The starting design is an antibody Fv modelled against the helices of a bacterial DUF465 domain-containing protein, with the VH loops supplying most of the contact.

Target: MDIDQNVLQTLLDSNPRFRMLYEEHILFEKQLSEYEKKGYLSPQEELEKNKVKKMKLAGKDAMEKILHTARA

Starting design: VH: QVQLVQSGAEVKKPGSSVKVSCKASGYTIFLLALSWVRQAPGQGLEYLGYIFFLLSLANYNDKFKGRVTITADKSTSTAYMELSSLRSEDTAVYYCARLHGTNLDDLPGVWGQGTMVTVSS VL: DVVMTQSPLSLPVTLGQPASISCRSSQSFDPEYEEDYLYWFQQRPGQSPRRLIYKLSNRASGVPDRFSGSGSGTDFTLKISRVEAEDVGVYYCMQNLQVLPTFGQGTKLEIK

This is the structural model for those sequences.
């Protein structure tokens, strides 16, 4: 996620929703990294990986909405 | 399946502390926030705070920030909520719950069975 | 803090009839993200709460079609189109992370 570090820190300190979204983003990246390290995934694991990708994208979209409002 | 199992009921004296445990099972529970909520007898729900296991980051309701400590032990998949300086008005059922993640389309909301904490002289 | 105010607090209903529960927030949510903030929970007698509606109008897994959520601005509504015996319990609205979560007082649904 491309974001000005000063704006990022301000939101992390002052906006509980943004803070939770950011923390979730880090967790989703860790989860996806674990799946990619395995090399082979079961069909169930592929479904879970895709769910995490969807949640990560939705979280990024939510953070960008907050960021847009904060810059206004 | 995600499951949250809490420690048993406790009876405490005013001025003491209580520590409630919440053992989690389930593949994705540790990637999202685990919340603590309480309910006084005959009353509604009150939010205490949340923690991410993997990050060991806790966020608290300001009403409780001096008295509540939320921690996690990743090796046992267990979160803890400790409430200090207990008063009679802290008598409540304490729940751990997975209330949110910001996009919960496919993630289950799960509540523990609750832990009754009674504060009496 | 965002205060969530429910009405009615007690709701006696005849089986098979509709029920409607109102939730009002003390401040408008950000209109660009309004749907993201409103949740409903159901607590049956003697049980832990369960998630009923997330993000304003989405039914949680396993929740029957007779439950629906709607609203905008500061006014939100949970509707049950046809009340069944299993619907007895207390219903809570919750705002999710406009500030840290706050709940409404609860609405106790009972069968007449």
């Amino acid at each position: 996620m491309d974001i000005d570090q000063n704006v990022l820190q301000t939101l992390l300190d002052s906006n509980p929703r943004f803070r939770m979204l950011y923390e979730e983003h880090i967790l989703f990246e860790k989860q996806l990294s674990e799946y990619e390290k395995k090399g082979y995934l079961s069909p169930q694991e592929e479904l879970e990986k895709n769910k995490v990708k969807k949640m990560k994208l939705a979280g990024k979209d939510a953070m960008e909405k907050i960021l847009h409002t904060a810059r206004a | 399946q995600v499951q949250l199992v809490q420690s048993g009921a406790e009876v405490k004296k005013p001025g003491s502390s209580v520590k409630v445990s919440c053992k989690a099972s389930g593949y994705t529970i540790f990637l999202l926030a685990l919340s603590w909520v309480r309910q006084a007898p005959g009353q509604g729900l009150e939010y205490l705070g949340y923690i991410f296991f993997l990050l060991s980051l806790a966020n608290y309701n300001d009403k409780f920030k001096g008295r509540v400590t939320i921690t996690a032990d990743k090796s046992t998949s267990t979160a803890y909520m400790e409430l200090s300086s207990l008063r009679s008005e802290d008598t409540a059922v304490y729940y751990c719950a997975r209330l949110h993640g910001t996009n919960l389309d496919d993630l289950p909301g799960v509540w523990g069975q609750g832990t009754m904490v009674t504060v009496s002289s | 803090d965002v205060v969530m105010t429910q009405s009615p607090l007690s709701l006696p209903v005849t089986l098979g009839q509709p029920a409607s529960i109102s939730c009002r927030s003390s401040q408008s949510f950000d209109p660009e993200y309004e749907e993201d903030y409103l949740y409903w929970f159901q607590q049956r007698p003697g049980q832990s709460p369960r998630r009923l509606i997330y993000k304003l109008s989405n039914r949680a897994s396993g929740v029957p079609d007779r439950f629906s959520g709607s609203g905008s601005g500061t006014d939100f509504t949970l509707k049950i189109s046809r009340v069944e015996a299993e619907d007895v319990g207390v219903y809570y609205c919750m705002q999710n992370l406009q500030v840290l979560p706050t709940f409404g007082q609860g609405t106790k649904l009972e069968i007449k």

Binder residues are marked VH or VL, and unmarked residues are the target's. Numbering is sequential along each chain, not an antibody scheme.

VH Leu31, VH Phe52, VH Leu54 and VH Leu55 gather around the target's Leu27. Nearby, VH Tyr50 hydrogen-bonds to Glu23 and VH Thr102 to Glu24, while VH His100 rests against Met20 and VL Asp36 pairs with Arg17. Every structure here, and every gain, loss or tie, is a computational estimate rather than a measurement.

## Step 1

What happens with VH L54G, VH L55I and VL D30V?

They bring a predicted loss, so the starting design remains the current lead. Both leucines lie against Leu27, and VH Leu54 also meets Lys30; VL Asp30 has no steady partner. The variant cannot be placed reliably, so its contacts offer no explanation.

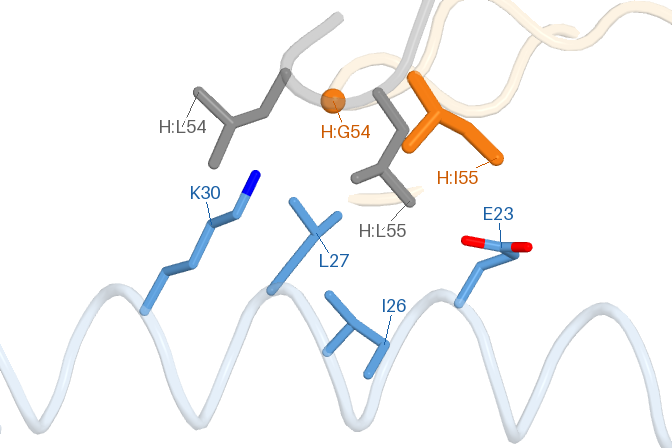
VH L55I and VH L54G, with old side chains gray, new ones orange, and target Glu23, Ile26, Leu27 and Lys30 blue. These views use one predicted model apiece and draw its polar contacts as dashes; the discussion ignores those that don't recur across predictions.

## Step 2

How do VH Y50T, VH L55Y and VL Y37F fare?

The variant comes out behind in the prediction. The original residues contact Met20 and Glu23, Leu27, and Arg17, respectively. Threonine may be too short to keep the Glu23 hydrogen bond, but no dependable pose supports that guess.

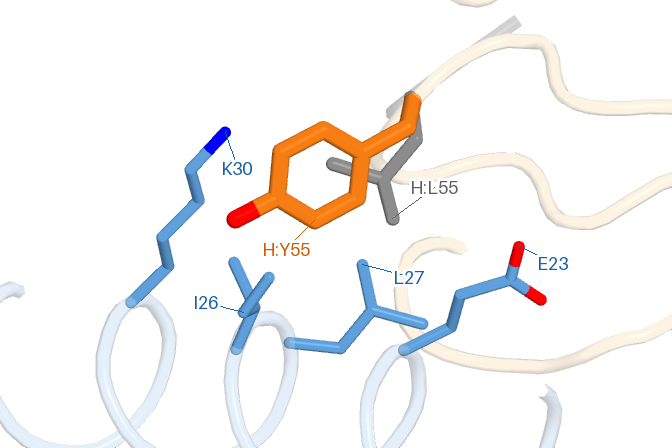
VH L55Y, overlaid on the earlier pose, near target Glu23, Ile26, Leu27 and Lys30.

## Step 3

What comes of VH L55I, VH A58T and VH T102G?

This is a predicted gain, and all three carry forward. VH Ile55 reaches Ile26 and Lys30 as well as Leu27, while VH position 58 still has no steady contact. VH Gly102 gives up threonine's hydrogen bonds to Glu24, but VH Asn103 now bonds to Glu24 through its backbone and meets Phe28. Isoleucine's branching may fit the helix better, or glycine may let the loop resettle.

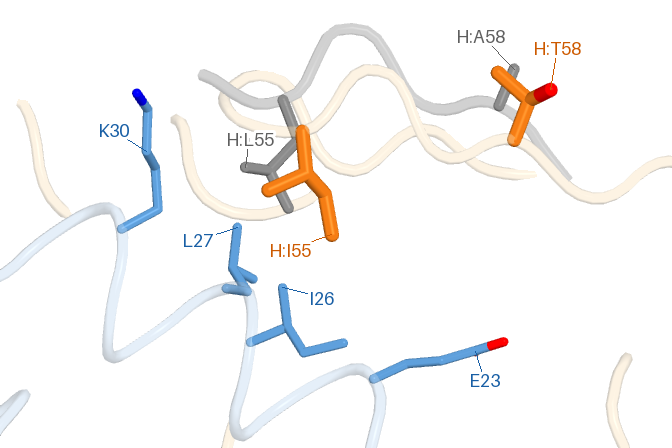
VH L55I and VH A58T near target Glu23, Ile26, Leu27 and Lys30, with the old binder overlaid on the new pose.

## Step 4

What about VH L32V, VH L107I and VL E35D?

A large loss is predicted. In the current lead, VH Leu32 contacts Leu27 and Gln31, VH Leu107 meets Met55, and VL Glu35 grazes Arg17. Each substitution keeps the chemistry and alters the shape, but without a trustworthy pose the cause stays unknown.

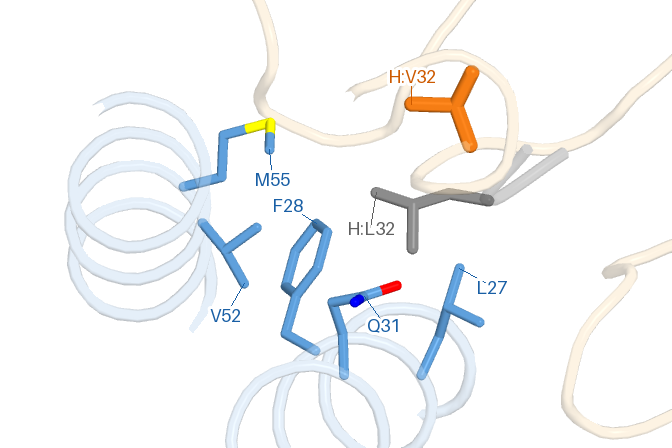
VH L32V, overlaid on the earlier pose, near target Leu27, Phe28, Gln31, Val52 and Met55.

## Step 5

Where do VH H100R and VL P31D leave the design?

It comes out far ahead in the prediction and becomes the current lead. Histidine simply rested against Met20 and Glu24; VH Arg100 forms salt bridges with Glu23 and Glu24 and hydrogen-bonds to the Met20 backbone. A long, positive side chain plausibly suits this acidic pair, though VL Asp31, newly brushing Arg17, may contribute. VH Leu31 also gains contact with Val52.

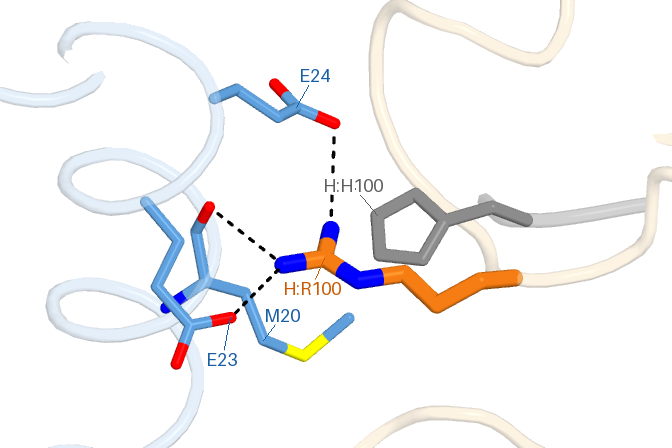
VH H100R beside target Met20, Glu23 and Glu24.

## Step 6

What do VH L32Y and VH L104F do?

The variant is expected to be a weaker binder. VH position 32 has no steady contact before or after, and VH Phe104 keeps Leu27 but loses Phe28. The backbone bond from VH Asn103 to Glu24 also goes, suggesting that added bulk unsettles the loop.

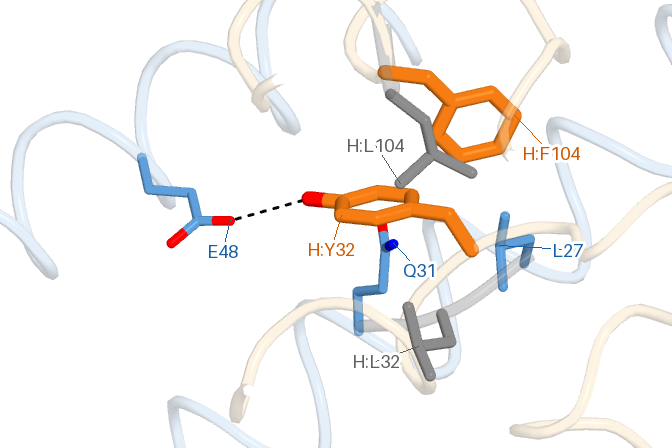
VH L104F and VH L32Y near target Leu27, Gln31 and Glu48, with the old binder overlaid on the new pose.

## Step 7

How does VH L32Y fare alongside VH G101P and VL E32S?

The prediction puts it far behind. VH Tyr32 gains a hydrogen bond to Glu48, and VL position 32 stays unengaged. VH Pro101 loses glycine's light contact with Met20 and Glu24, while the hydrogen bond from VH Arg100 to Met20 and the backbone bond from VH Asn103 to Glu24 vanish. Proline may restrict a loop that needs glycine's freedom.

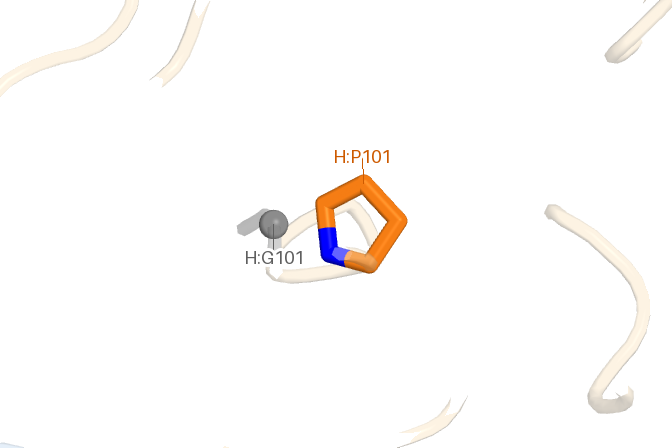
VH G101P, with the old binder overlaid on the new pose and no target residue close enough to draw.

## Step 8

What follows from VH L54G and VL L97I?

The prediction is about level, and the current lead stays. Glycine only skims Leu27 and Lys30, where leucine pressed against both and Gln31; VL position 97 remains marginal near Pro16. VH Leu54 may be dispensable, or new contacts from VH Ile29 to Glu48 and VH Leu32 to Gln31 may compensate.

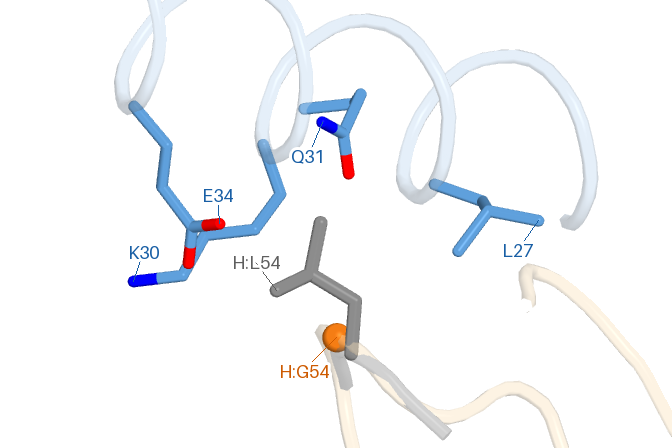
VH L54G beside target Leu27, Lys30, Gln31 and Glu34.

## Step 9

What is the effect of VH T28N, VH L107Y and VL E32S?

Together they give a predicted loss. VH Tyr107 trades leucine's faint contact with Lys51 and Met55 for a hydrogen bond to Glu48, and contacts at the other two positions are unchanged. However, VH Arg100 loses its Glu23 salt bridge and Met20 hydrogen bond, which may outweigh the addition.

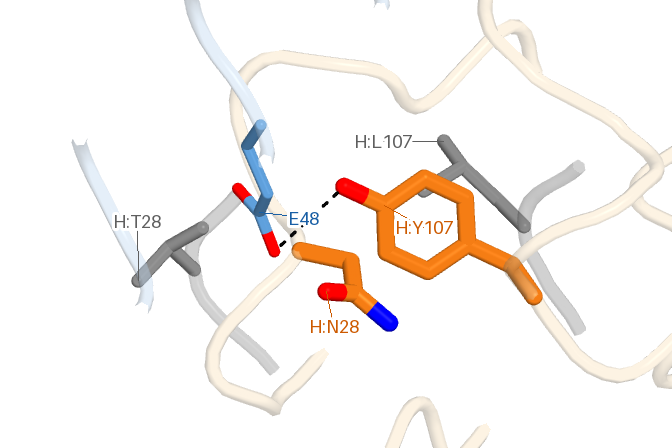
VH L107Y and VH T28N near target Glu48, with the old binder overlaid on the new pose.

## Step 10

How do VH G101P and VL Y33L compare with the current lead?

They fall behind in the prediction. VL Leu33 exchanges tyrosine's hydrogen bond to Lys65 for broader contact with Arg17, Ala62, Lys65 and Ile66. VH Pro101 only grazes Glu24, and VH Arg100 again loses its Met20 hydrogen bond, possibly because the loop is stiffer.

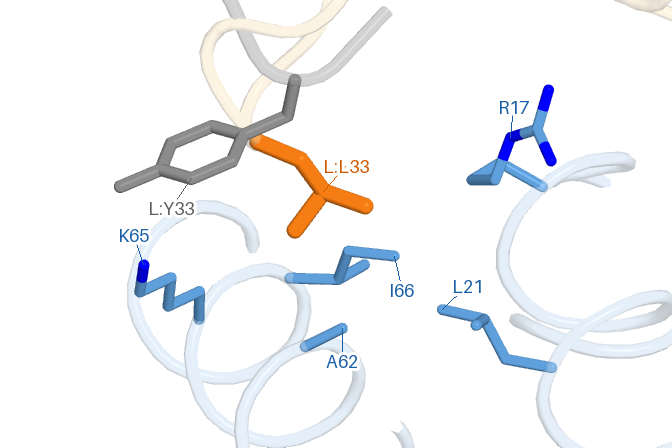
VL Y33L beside target Arg17, Leu21, Ala62, Lys65 and Ile66.

## Step 11

What if VH G101P comes with VL Y37L and VL L100P?

A much weaker binder is expected. VH Pro101 now leans on Glu24, but VL Leu37 loses tyrosine's contacts with Arg17 and Met20; VL position 100 stays unengaged. The pose shifts, and VH Asn59 loses its hydrogen bonds to Arg19 and Glu23. The missing ring or either proline could be responsible.

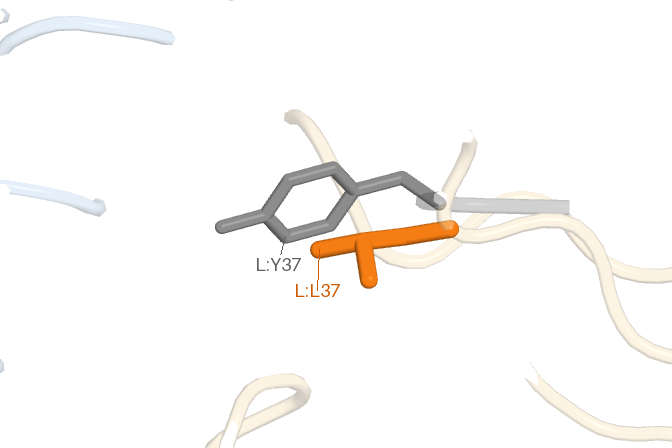
VL Y37L, with the old binder overlaid on the new pose and no target residue close enough to draw.

## Step 12

What do VH F30N, VH L107Y and VL Y33L do together?

The result is expected to be a stronger binder and becomes the current lead. VH Asn30 adds a hydrogen bond to Gln31 that phenylalanine's ring cannot offer. VH Tyr107 bonds to Glu48 and lies firmly against Lys51 and Met55. VL Leu33 leaves Lys65 for nonpolar Ala62 and Ile66. The last two substitutions appeared in steps 9 and 10, but here VH Arg100 keeps its bonds, which may explain the difference.

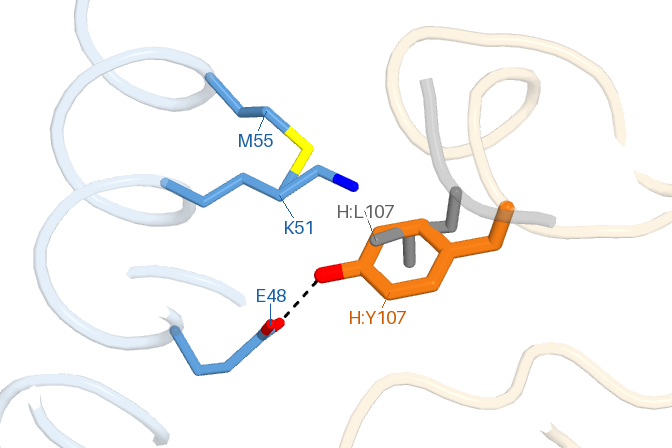
VH L107Y beside target Glu48, Lys51 and Met55.

## Step 13

How do VH F52R, VL E34D and VL N96R turn out?

The predicted loss is large. VH Arg52 gives up phenylalanine's Leu27 contact for a salt bridge to Glu23, while VH Arg100 loses its own, so the arginines may compete. VL Arg96 meets Met20 more loosely than asparagine did, and VL Asp34 loses a faint Arg17 contact.

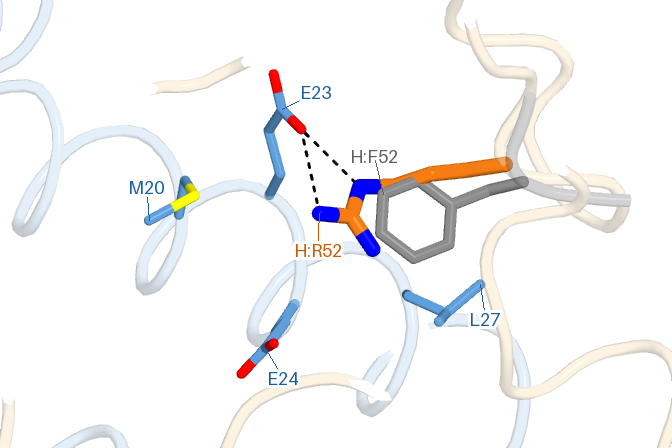
VH F52R beside target Met20, Glu23, Glu24 and Leu27.

## Step 14

What results from VH T28N, VH R100A and VH N103P?

This variant comes out behind in the prediction. VH Ala100 loses all of arginine's contacts, VH Pro103 cannot donate asparagine's hydrogen bonds to Glu24, and VH Asn28 leaves Glu48. A new salt bridge from VH Asp106 to Lys51 apparently cannot replace the hold on the acidic pair.

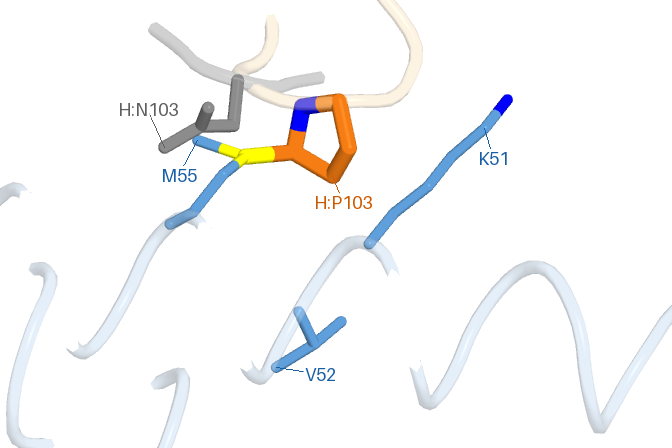
VH N103P near target Lys51, Val52 and Met55, with the old binder overlaid on the new pose.

## Step 15

What changes with VH Y27T, VH G101R and VL L33I?

Binding is predicted to weaken. VH Arg101 gains a salt bridge to Glu24, but the pose shifts. VH Thr27 loses tyrosine's hydrogen bonds to the Gln44 and Glu45 backbone, and VL Ile33 loses Ala62 and Ile66. Shorter reach at these edges, or crowding where glycine was, may be the cause.

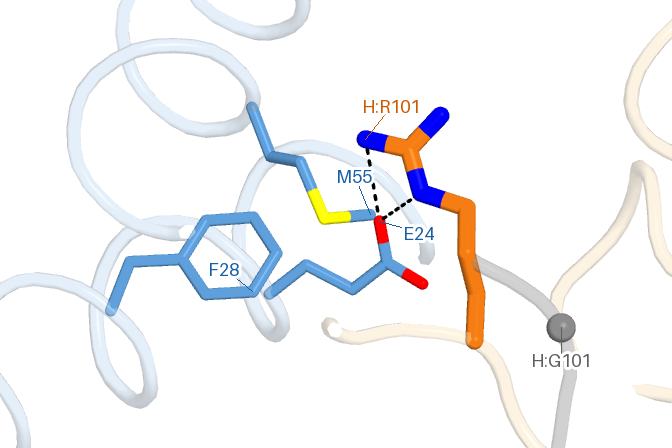
VH G101R near target Glu24, Phe28 and Met55, with the old binder overlaid on the new pose.

## Step 16

How does the design respond to VH L54I and VH L104G?

It drops far behind in the prediction. VH Leu54 contacts Leu27, Lys30 and Gln31, and VH Leu104 covers Phe28 and Met55. Since VH position 54 tolerated glycine in step 8, losing VH Leu104 is the likelier cause, though the variant's placement is too uncertain to tell.

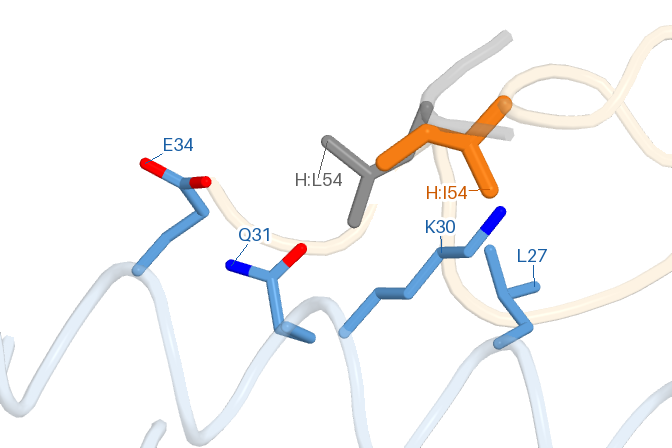
VH L54I beside target Leu27, Lys30, Gln31 and Glu34.

## What the predictions favor

The best design is that of step 12, which carries the substitutions of steps 3, 5 and 12. It comes out far ahead of the start in the prediction, with a confidently modelled interface.

Final design: VH: QVQLVQSGAEVKKPGSSVKVSCKASGYTINLLALSWVRQAPGQGLEYLGYIFFLISLTNYNDKFKGRVTITADKSTSTAYMELSSLRSEDTAVYYCARLRGGNLDDYPGVWGQGTMVTVSS VL: DVVMTQSPLSLPVTLGQPASISCRSSQSFDDELEEDYLYWFQQRPGQSPRRLIYKLSNRASGVPDRFSGSGSGTDFTLKISRVEAEDVGVYYCMQNLQVLPTFGQGTKLEIK

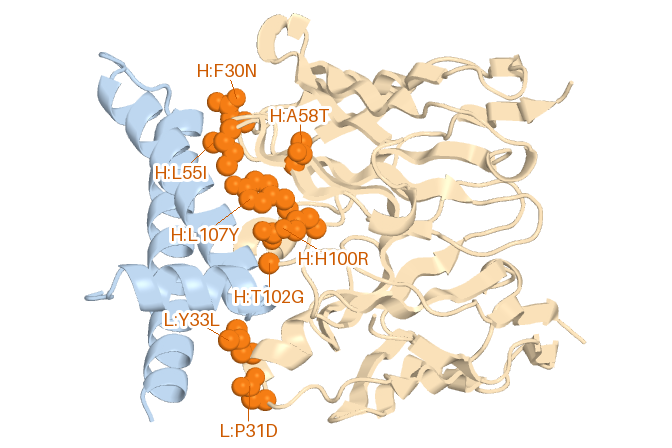
The final complex, with the target pale blue, the binder pale orange and side chains that differ from the start as orange spheres.

At the centre, the predictions favor an arginine at VH 100 spanning Glu23 and Glu24, supported by hydrogen bonds from VH Tyr50, VH Asn59 and VH Asn103. The nonpolar surface of Leu27, Phe28 and Met55 suits hydrophobic partners: VH Leu31, VH Phe52, VH Ile55 and VH Leu104.

Around this core, they favor tyrosines at VH 27 and VH 107 near Glu48, a hydrogen-bonding side chain at VH 30 for Gln31, and leucine at VL 33 for Ala62 and Ile66. Arg17 is met by acidic VL Asp31 and aromatic VL Tyr37.

They argue against replacing VH Gly101, adding a rival arginine near the acidic pair, resizing VH Leu104, or gaining outer contacts at the expense of central ones. Because every step combines substitutions, each single-position preference remains an inference.